Client: This site mixes an oily patch with acidic and basic side chains, so a binder has to cover the grease while accommodating both charges. The target is a DUF5959 family protein from Streptomyces.

Target sequence: MAEPSVLDLIRLEDKQDTSSHRVAVRVLGRYAPGDLFGHDCLDAEIVMTAPGVRAVFELTLLPEDLEQWEAALEALEAGRGAHWMTSGRTPDLRVRRTEGGGFLVSVHDGPGSGVTVTVPLSHPTAGLVYRQRDLLDEVRRAYPREVAETRSGREWIRSGA

Starting minibinder: MSIYVPGISPQDYFYLVKELLELLNSDSDIIITPDEAEEAAIIALKNGISIENKEFRKEMIERIKEELKKQ

A model of the two together, with the target as the first chain:
């Protein structure tokens, strides 16, 4: 099952004609399609690139993680930084603003390698933060929630029944 | 928001189930589904069974097999 194709949830990058610095979160598909547990979770990877550097960190995203990313975008739009995926079970992502209008994007792989990678974005693309909302909307359209959680358990959301 | 075990975060719960699924499928003569692994995780949490201890793994597997037979 290869539909939809790989989609970016996050794409934090410099202007293409200025540098190759980039941090992306790529959604690869549903974690457990067809099982009530995990159907709405998404397999993903964080891909960080800079001259001479490429790092890839795998993670699984829960529906709650997408909600927390939307909250992080609100903070970034307000001129603050953001810290996402803070459970300690996955790599976490931190976005800090710099005085020159740039960003520092750090990923710390606490549960895995223990490595921290920081990619500076000194020349970010125009409207960088606002473009992330379009990416989130696209992921939500491609991977709609299909399982409801109730006090008694999980059940499929039936539409058009 | 916890389905059956109050006080556990969604991420901790998810990774408990995921770890149990991997354990049971690697250390068992049965192949279980993600939904069956969730049932196993609930049993482990309610009985205080640690999946990190080898001796408790053996007990946990036997308890899970017993509960699955009731299905």
């Amino acid at each position: 099952m290869a539909e939809p194709s790989v989609l970016d949830l996050i794409r934090l990058e410099d202007k293409q004609d200025t540098s190759s610095h980039r941090v992306a979160v790529r959604v690869l598909g549903r974690y457990a399609p067809g099982d009530l547990f995990g159907h709405d979770c998404l397999d993903a990877e964080i891909v960080m690139t800079a001259p001479g550097v490429r790092a890839v960190f795998e993670l699984t995203l829960l529906p709650e993680d997408l909600e927390q990313w939307e909250a992080a975008l609100e903070a970034l739009e307000a001129g603050r930084g953001a810290h996402w995926m803070t459970s300690g079970r996955t790599p976490d992502l931190r976005v800090r603003r710099t005085e020159g209008g740039g960003f520092l994007v750090s990923v710390h792989d606490g549960p895995g390698s223990g490595v921290t990678v920081t990619v500076p974005l000194s020349h970010p693309t125009a409207g960088l933060v606002y473009r992330q909302r379009d990416l989130l909307d696209e992921v939500r359209r491609a991977y709609p929630r299909e399982v409801a959680e109730t006090r008694s358990g999980r059940e499929w959301i039936r539409s058009g029944a | 928001m916890s389905i059956y075990v109050p006080g556990i975060s969604p991420q901790d719960y998810f990774y408990l189930v995921k770890e149990l699924l991997e354990l049971l499928n690697s250390d068992s003569d049965i192949i279980i589904t993600p939904d069956e692994a969730e049932e196993a995780a609930i049993i482990a949490l309610k009985n205080g069974i640690s999946i990190e201890n080898k001796e408790f793994r053996k007990e946990m597997i036997e308890r899970i097999k017993e509960e699955l037979k009731k299905q």

How do they meet?

Consultant: Every structure and binding effect here is predicted by computation rather than measured. On the binder's first helix, Phe14 and Val17 cover the oily patch, while Asp12 and Glu19 form salt bridges with target Arg89. The second helix lies against the target loop around Phe37, and its Glu38 pairs with target Arg154. Each mutant is made from, and compared with, the incumbent, meaning the best design so far.

Client: Would you expect F14L to improve, impair or maintain binding?

Consultant: It likely impairs it severely. Binder Phe14 nestles among target Tyr31, Phe37, Cys41, Thr60 and Leu62, whereas the leucine mutant finds no reliable binding position. Leucine is oily too, but probably cannot fill the space as a flat ring does.

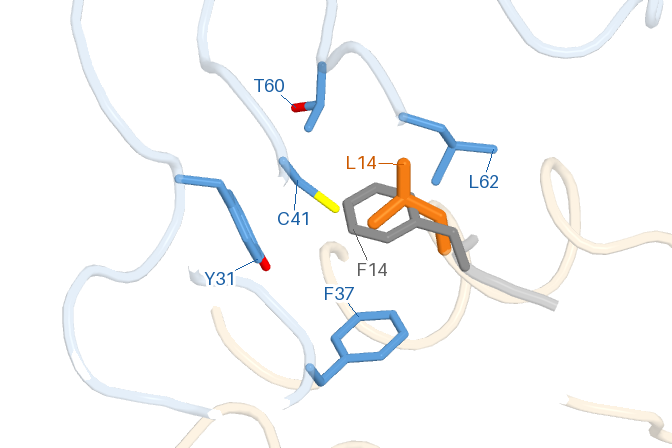
F14L beside target Tyr31, Phe37, Cys41, Thr60 and Leu62, with the old side chain gray, the new one orange and target residues blue. Here and below, any dashes link polar atoms that lie close in one sampled model; some don't hold up in repeat predictions, and the text doesn't count them.

Client: Tell me whether Q11F with F14A leaves binding better or worse.

Consultant: Far worse, by prediction. Binder Gln11 hydrogen-bonds to target Asp65 and touches Ser87. Phenylalanine cannot make that bond, and alanine removes the ring at 14. No convincing complex forms, and either mutation could be responsible.

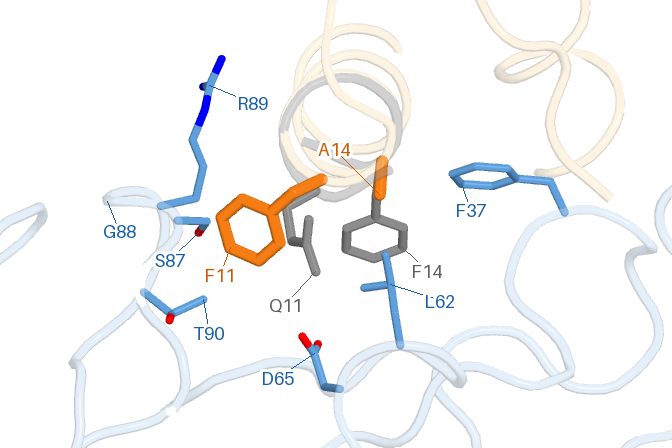
Q11F and F14A overlaid on the earlier pose, near target Phe37, Leu62, Asp65 and Ser87.

Client: Does the mutant with M1W and Q11R bind the target more tightly?

Consultant: Yes, it is predicted to, and it becomes the incumbent. Binder Met1, in the opening loop, only grazes target Glu149. Trp1 hydrogen-bonds to that residue and also rests against target Phe37, Cys41, Leu62, Pro63 and Arg154.

Binder Arg11 turns glutamine's hydrogen bond with target Asp65 into a salt bridge, bonds to the backbone of Thr60, and lies along Leu62, Ser87, Arg89 and Thr90. Binder Tyr4 also gains a hydrogen bond to the backbone of target Arg154. Added burial and charge pairing both plausibly help, but this mutant cannot separate them.

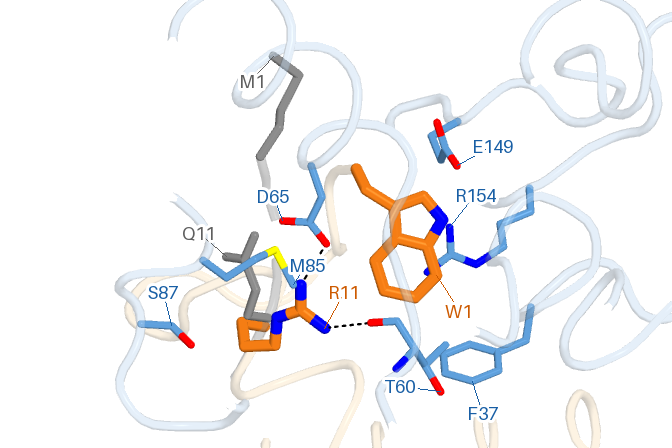
M1W and Q11R with target Phe37, Thr60, Asp65, Glu149 and Arg154.

Client: Does R11L with F14Y give better affinity than the new incumbent has?

Consultant: No, much poorer predicted affinity, with no dependable docking. Leucine cannot keep arginine's bonds to target Asp65 and Thr60, while tyrosine brings a hydroxyl to the oily patch. Either could do harm.

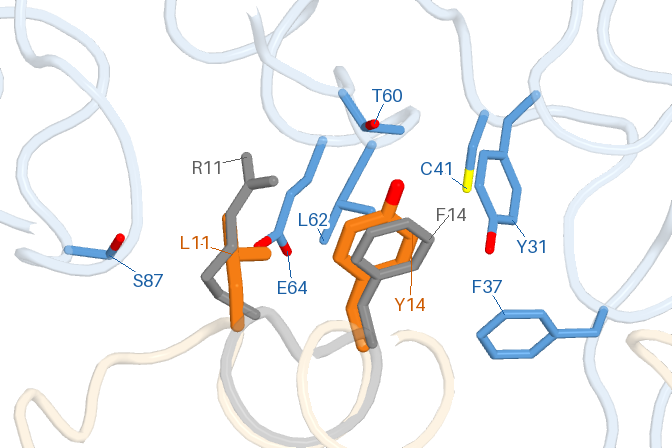
R11L and F14Y overlaid on the earlier pose, near target Tyr31, Phe37, Thr60 and Leu62.

Client: Does P10H improve complementarity at the interface?

Consultant: No, modelled binding worsens. Pro10, on the binder's first helix, rests on target Glu64. Histidine adds a hydrogen bond there and reaches target Leu62, but binder Trp1 loses target Phe37, Cys41 and Pro63. The local gain seems to cost more valuable packing nearby.

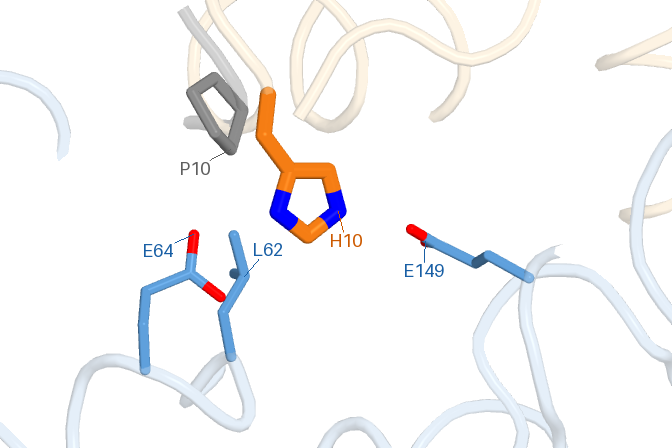
P10H with target Leu62, Glu64 and Glu149.

Client: Is the version with F14W and T33H a better binder than the incumbent?

Consultant: No, it is expected to be a far poorer one, and it has no settled placement. Tryptophan may be too large for the space binder Phe14 occupies. Binder Thr33, in a loop, only brushes target Asp35, though its mutation could contribute too.

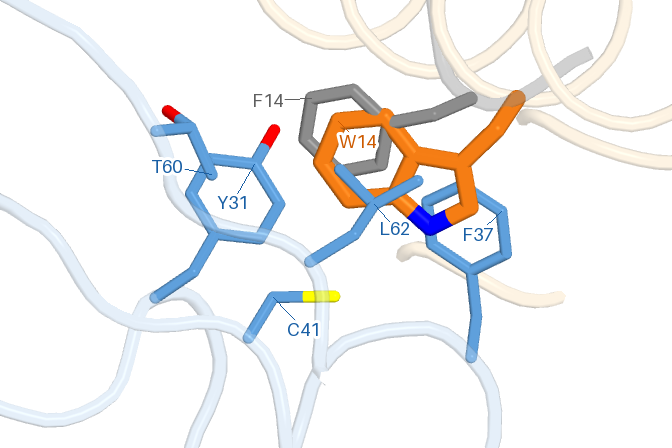
F14W with target Tyr31, Phe37, Cys41, Thr60 and Leu62.

Client: Estimate whether F14Y alone improves, impairs or maintains binding.

Consultant: It likely impairs it greatly. One added hydroxyl replaces phenylalanine's packing with an uncertain arrangement. I infer that the pocket lacks either room for that oxygen or a partner to compensate it for leaving water.

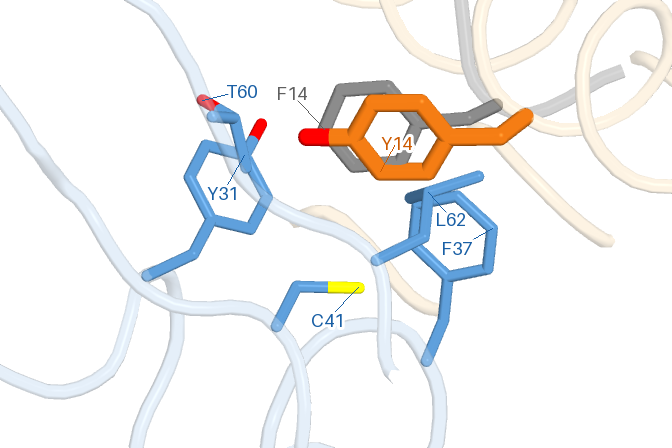
F14Y with target Tyr31, Phe37, Cys41, Thr60 and Leu62.

Client: Is binding better or worse with S2T and L21H?

Consultant: Neither; predicted binding looks about equal, so the incumbent stays. Binder loop position 2 trades a glancing contact with target Glu149 for one with Thr150. On the binder's first helix, Leu21 skims target Tyr31, and histidine finds no lasting partner. Binder Asp35 gains a backbone hydrogen bond to the target's own Asp35, while binder Trp1 loses target Cys41, Pro63 and its bond to Glu149. These shifts may offset each other.

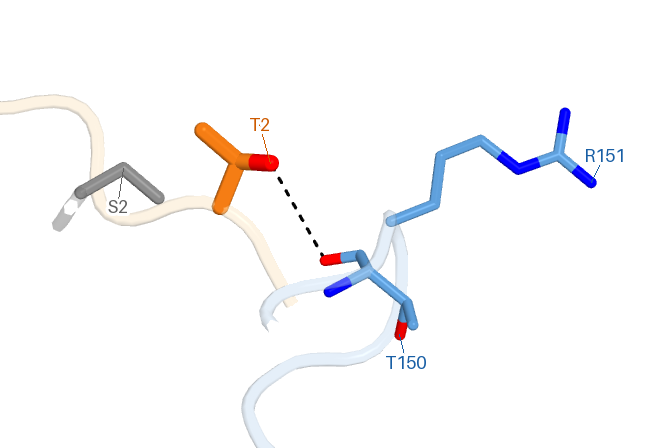
S2T near target Thr150 and Arg151, with the old binder overlaid on the new pose.

Client: Does F14H with K18R bind more tightly than the incumbent?

Consultant: No, computed binding is much weaker, without a well-defined complex. Histidine offers the oily patch a smaller, more polar ring, and arginine replaces binder Lys18, which leans on target Tyr31 from the first helix. Their effects cannot be told apart here.

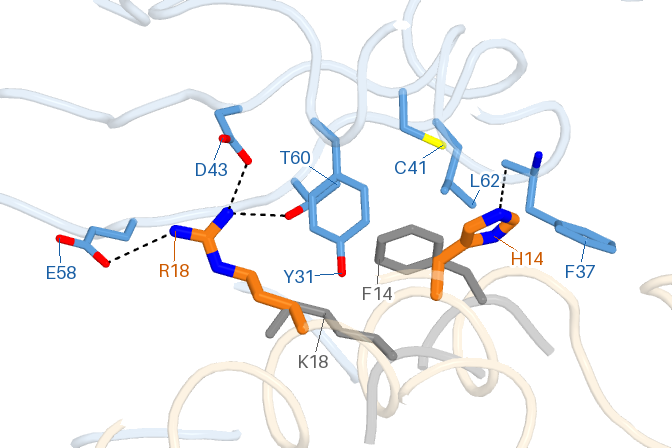
F14H and K18R with target Tyr31, Phe37, Asp43, Glu58 and Leu62.

Client: Does R11E with E19K give better affinity?

Consultant: No, expected affinity is far poorer, and no credible pose emerges. In the incumbent, Arg11 pairs with target Asp65 and Glu19 with target Arg89. Reversing both binder charges presumably turns two attractions into repulsions.

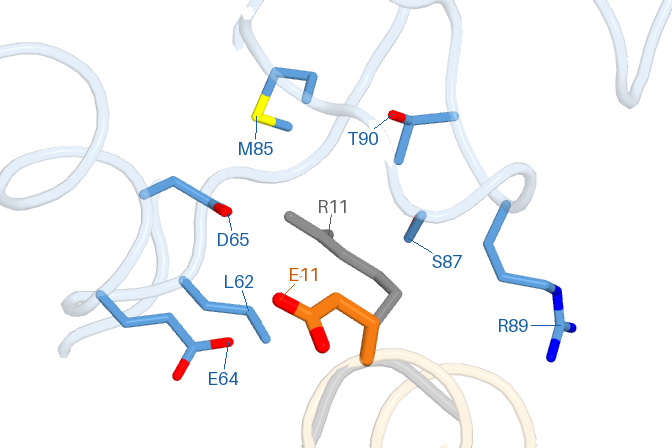
R11E overlaid on the earlier pose, near target Glu64, Asp65 and Arg89.

Client: Does F14P improve the fit to the target?

Consultant: No, predicted binding worsens sharply, leaving no reliable interface. Proline removes the aromatic ring from between target Tyr31, Phe37 and Leu62. Lacking a backbone amide hydrogen, it may also distort the binder's first helix.

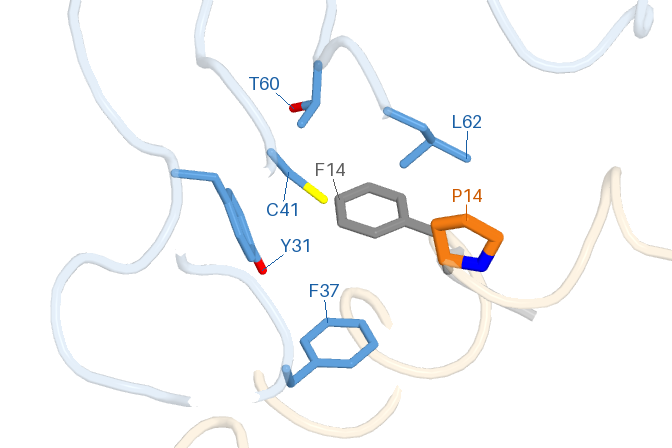
F14P overlaid on the earlier pose, near target Tyr31, Phe37 and Leu62.

Client: Is the Y15H version a better binder than the incumbent?

Consultant: Yes, it is the better binder by prediction, and Y15H is carried forward. Tyr15, on the binder's first helix, contacts target Arg89 and Thr90, while histidine keeps only Arg89. A smaller ring might suit this polar edge, but the contacts do not explain the gain.

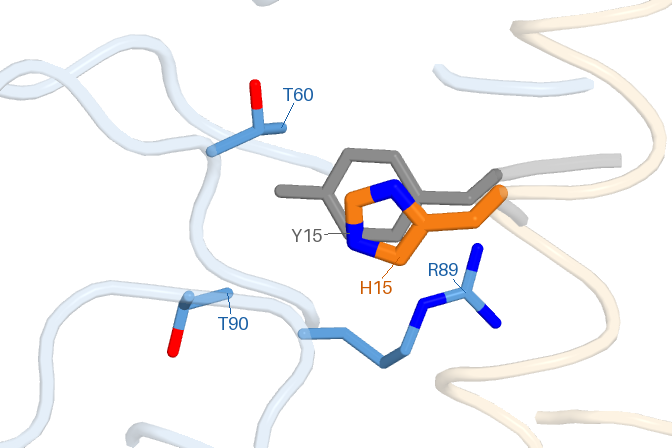
Y15H with target Thr60, Arg89 and Thr90.

Client: Would K18R by itself improve, impair or maintain binding?

Consultant: It likely impairs it badly. Binder Lys18 lies against target Tyr31, and with arginine the binder has no clear placement. The charge is unchanged, so the broader guanidinium group may be at fault, although no contact establishes that.

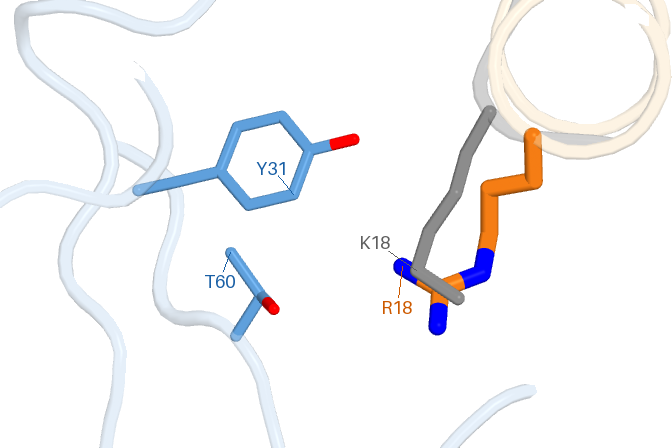
K18R overlaid on the earlier pose, near target Tyr31 and Thr60.

Client: Tell me whether the reversion W1M leaves binding better or worse.

Consultant: Worse, as modelled. In this incumbent, Trp1 spans target Phe37, Cys41, Leu62 and Pro63, hydrogen-bonds to Glu149, and uses its backbone to bond with Glu64 and Arg154. Methionine holds no steady contact. This isolates a contribution from tryptophan, whose broad ring probably anchors the binder's loop.

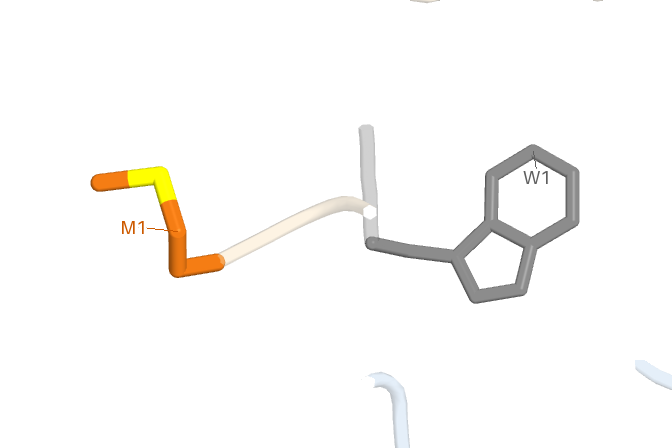
W1M with the old binder overlaid on the new pose and no target residue near enough to draw.

Client: Does the P34A mutant hold the target more tightly?

Consultant: No, predicted binding is essentially unchanged, and proline stays. Pro34, on the binder's second helix, touches target Ala32 and Asp35; alanine keeps only the latter. Binder Trp1 also loses target Leu62, and binder Tyr4 its bond to target Arg154, apparently at little cost.

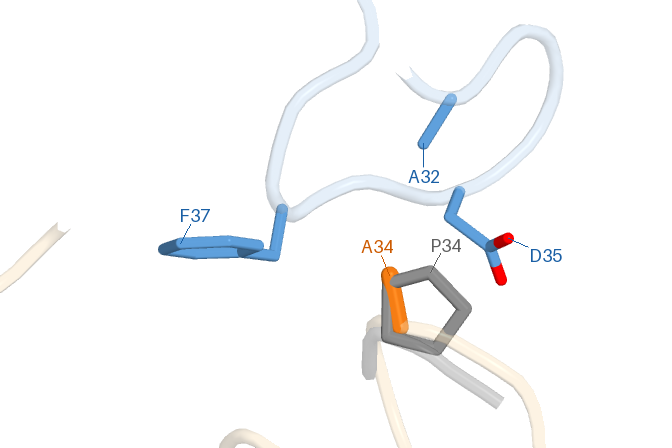
P34A with target Ala32, Asp35 and Phe37.

Client: Does P34D give better affinity than the incumbent has?

Consultant: No, poorer computed affinity. The new aspartate hydrogen-bonds to target Tyr31 and touches Phe37, but puts its negative charge beside target Asp35. Binder Lys18 also leaves target Tyr31. Repulsion plausibly outweighs the added bond.

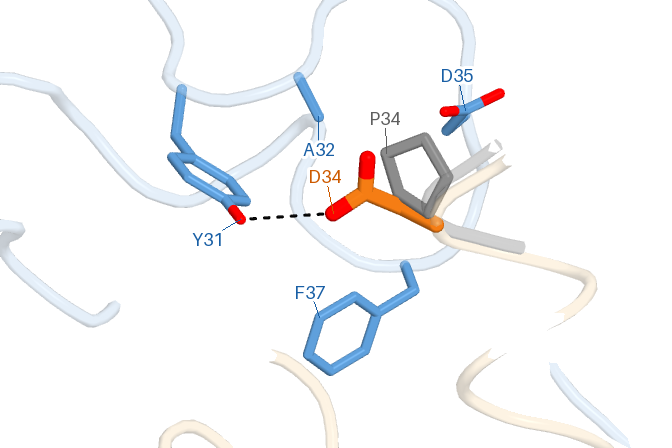
P34D with target Tyr31, Ala32, Asp35 and Phe37.

Client: Does P10W make the surfaces more complementary?

Consultant: No, modelled binding worsens greatly. Binder position 10 leaves target Glu64 for Phe37 and Leu62, while binder Trp1 loses both of those and Cys41. The two tryptophans appear to compete for one patch, echoing the displacement seen with P10H.

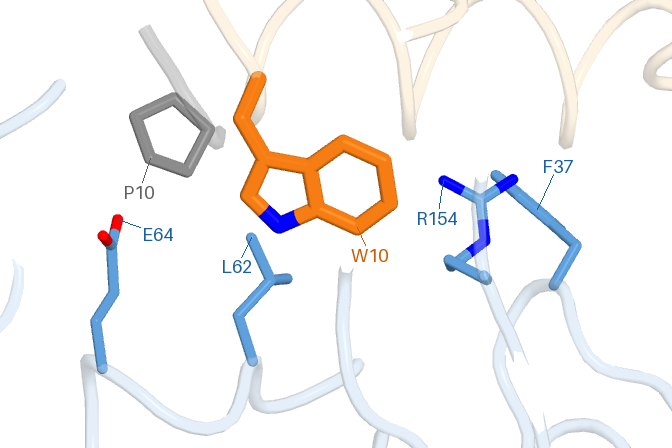
P10W with target Phe37, Leu62, Glu64 and Arg154.

Client: Is the D35T version the better binder?

Consultant: Yes, it is predicted to be, and it becomes the incumbent. Asp35, on the binder's second helix, hydrogen-bonds to the backbone of target Leu36 and Phe37 but sits near the like charge of target Asp35. Threonine keeps those bonds and also bonds to that aspartate through both side chain and backbone. Replacing repulsion with hydrogen bonding probably explains the gain, even though binder Lys18 loses target Tyr31 and binder Pro34 loses target Ala32.

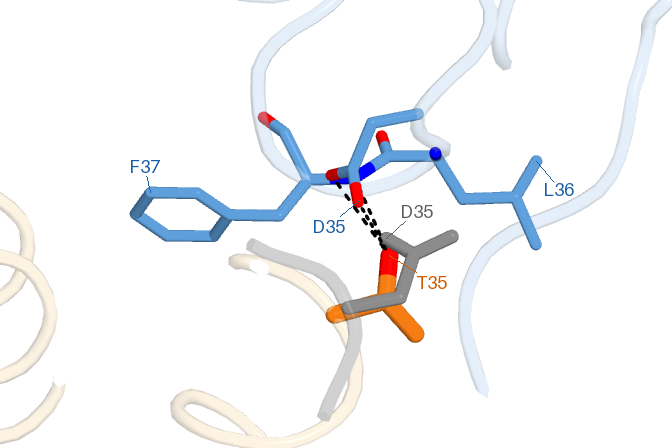
D35T with target Asp35, Leu36 and Phe37.

Client: Estimate whether P34Y improves, impairs or maintains binding.

Consultant: It likely impairs it heavily. Binder Pro34 now sits against target Asp35 and Phe37, and tyrosine yields no trustworthy complex. Given the earlier tolerance of alanine, I suspect that a large ring crowds this target loop.

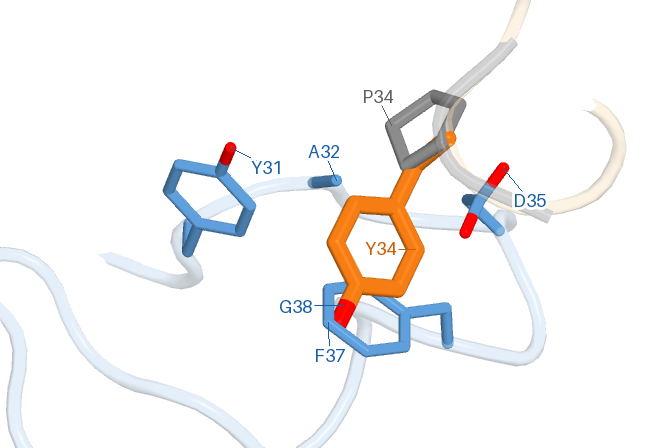
P34Y overlaid on the earlier pose, near target Tyr31, Ala32, Asp35 and Phe37.

Client: Which design is best overall?

Consultant: The one carrying M1W, Q11R, Y15H and D35T. It is predicted to bind far better than the starting design, with a confidently modelled interface.

Final sequence: WSIYVPGISPRDYFHLVKELLELLNSDSDIIITPTEAEEAAIIALKNGISIENKEFRKEMIERIKEELKKQ

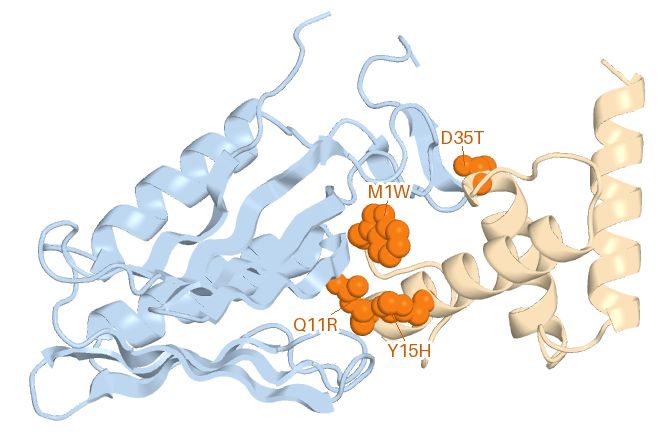
The whole final complex, with the target pale blue, the binder pale orange and side chains that differ from the start as orange spheres.

Client: What does this target want from a binder?

Consultant: The predictions favor two aromatic anchors, binder Phe14 and Trp1, around target Phe37, Cys41 and Leu62. Every mutant replacing Phe14 fares far worse, even with leucine or tyrosine alone.

Around that core they favor matched charges: binder Arg11 against target Asp65, binder Asp12 against target Arg89, and binder Glu38 against target Arg154, although no mutant tests these pairs singly. Histidine is preferred to tyrosine at binder position 15, and neutral, hydrogen-bonding threonine to aspartate at 35.

They also favor keeping binder Lys18 over arginine, proline at 10, and a compact proline or alanine at 34. The things to avoid are acidic side chains beside target Asp35, a large ring at binder position 34, and bulk at position 10 that costs Trp1 its packing.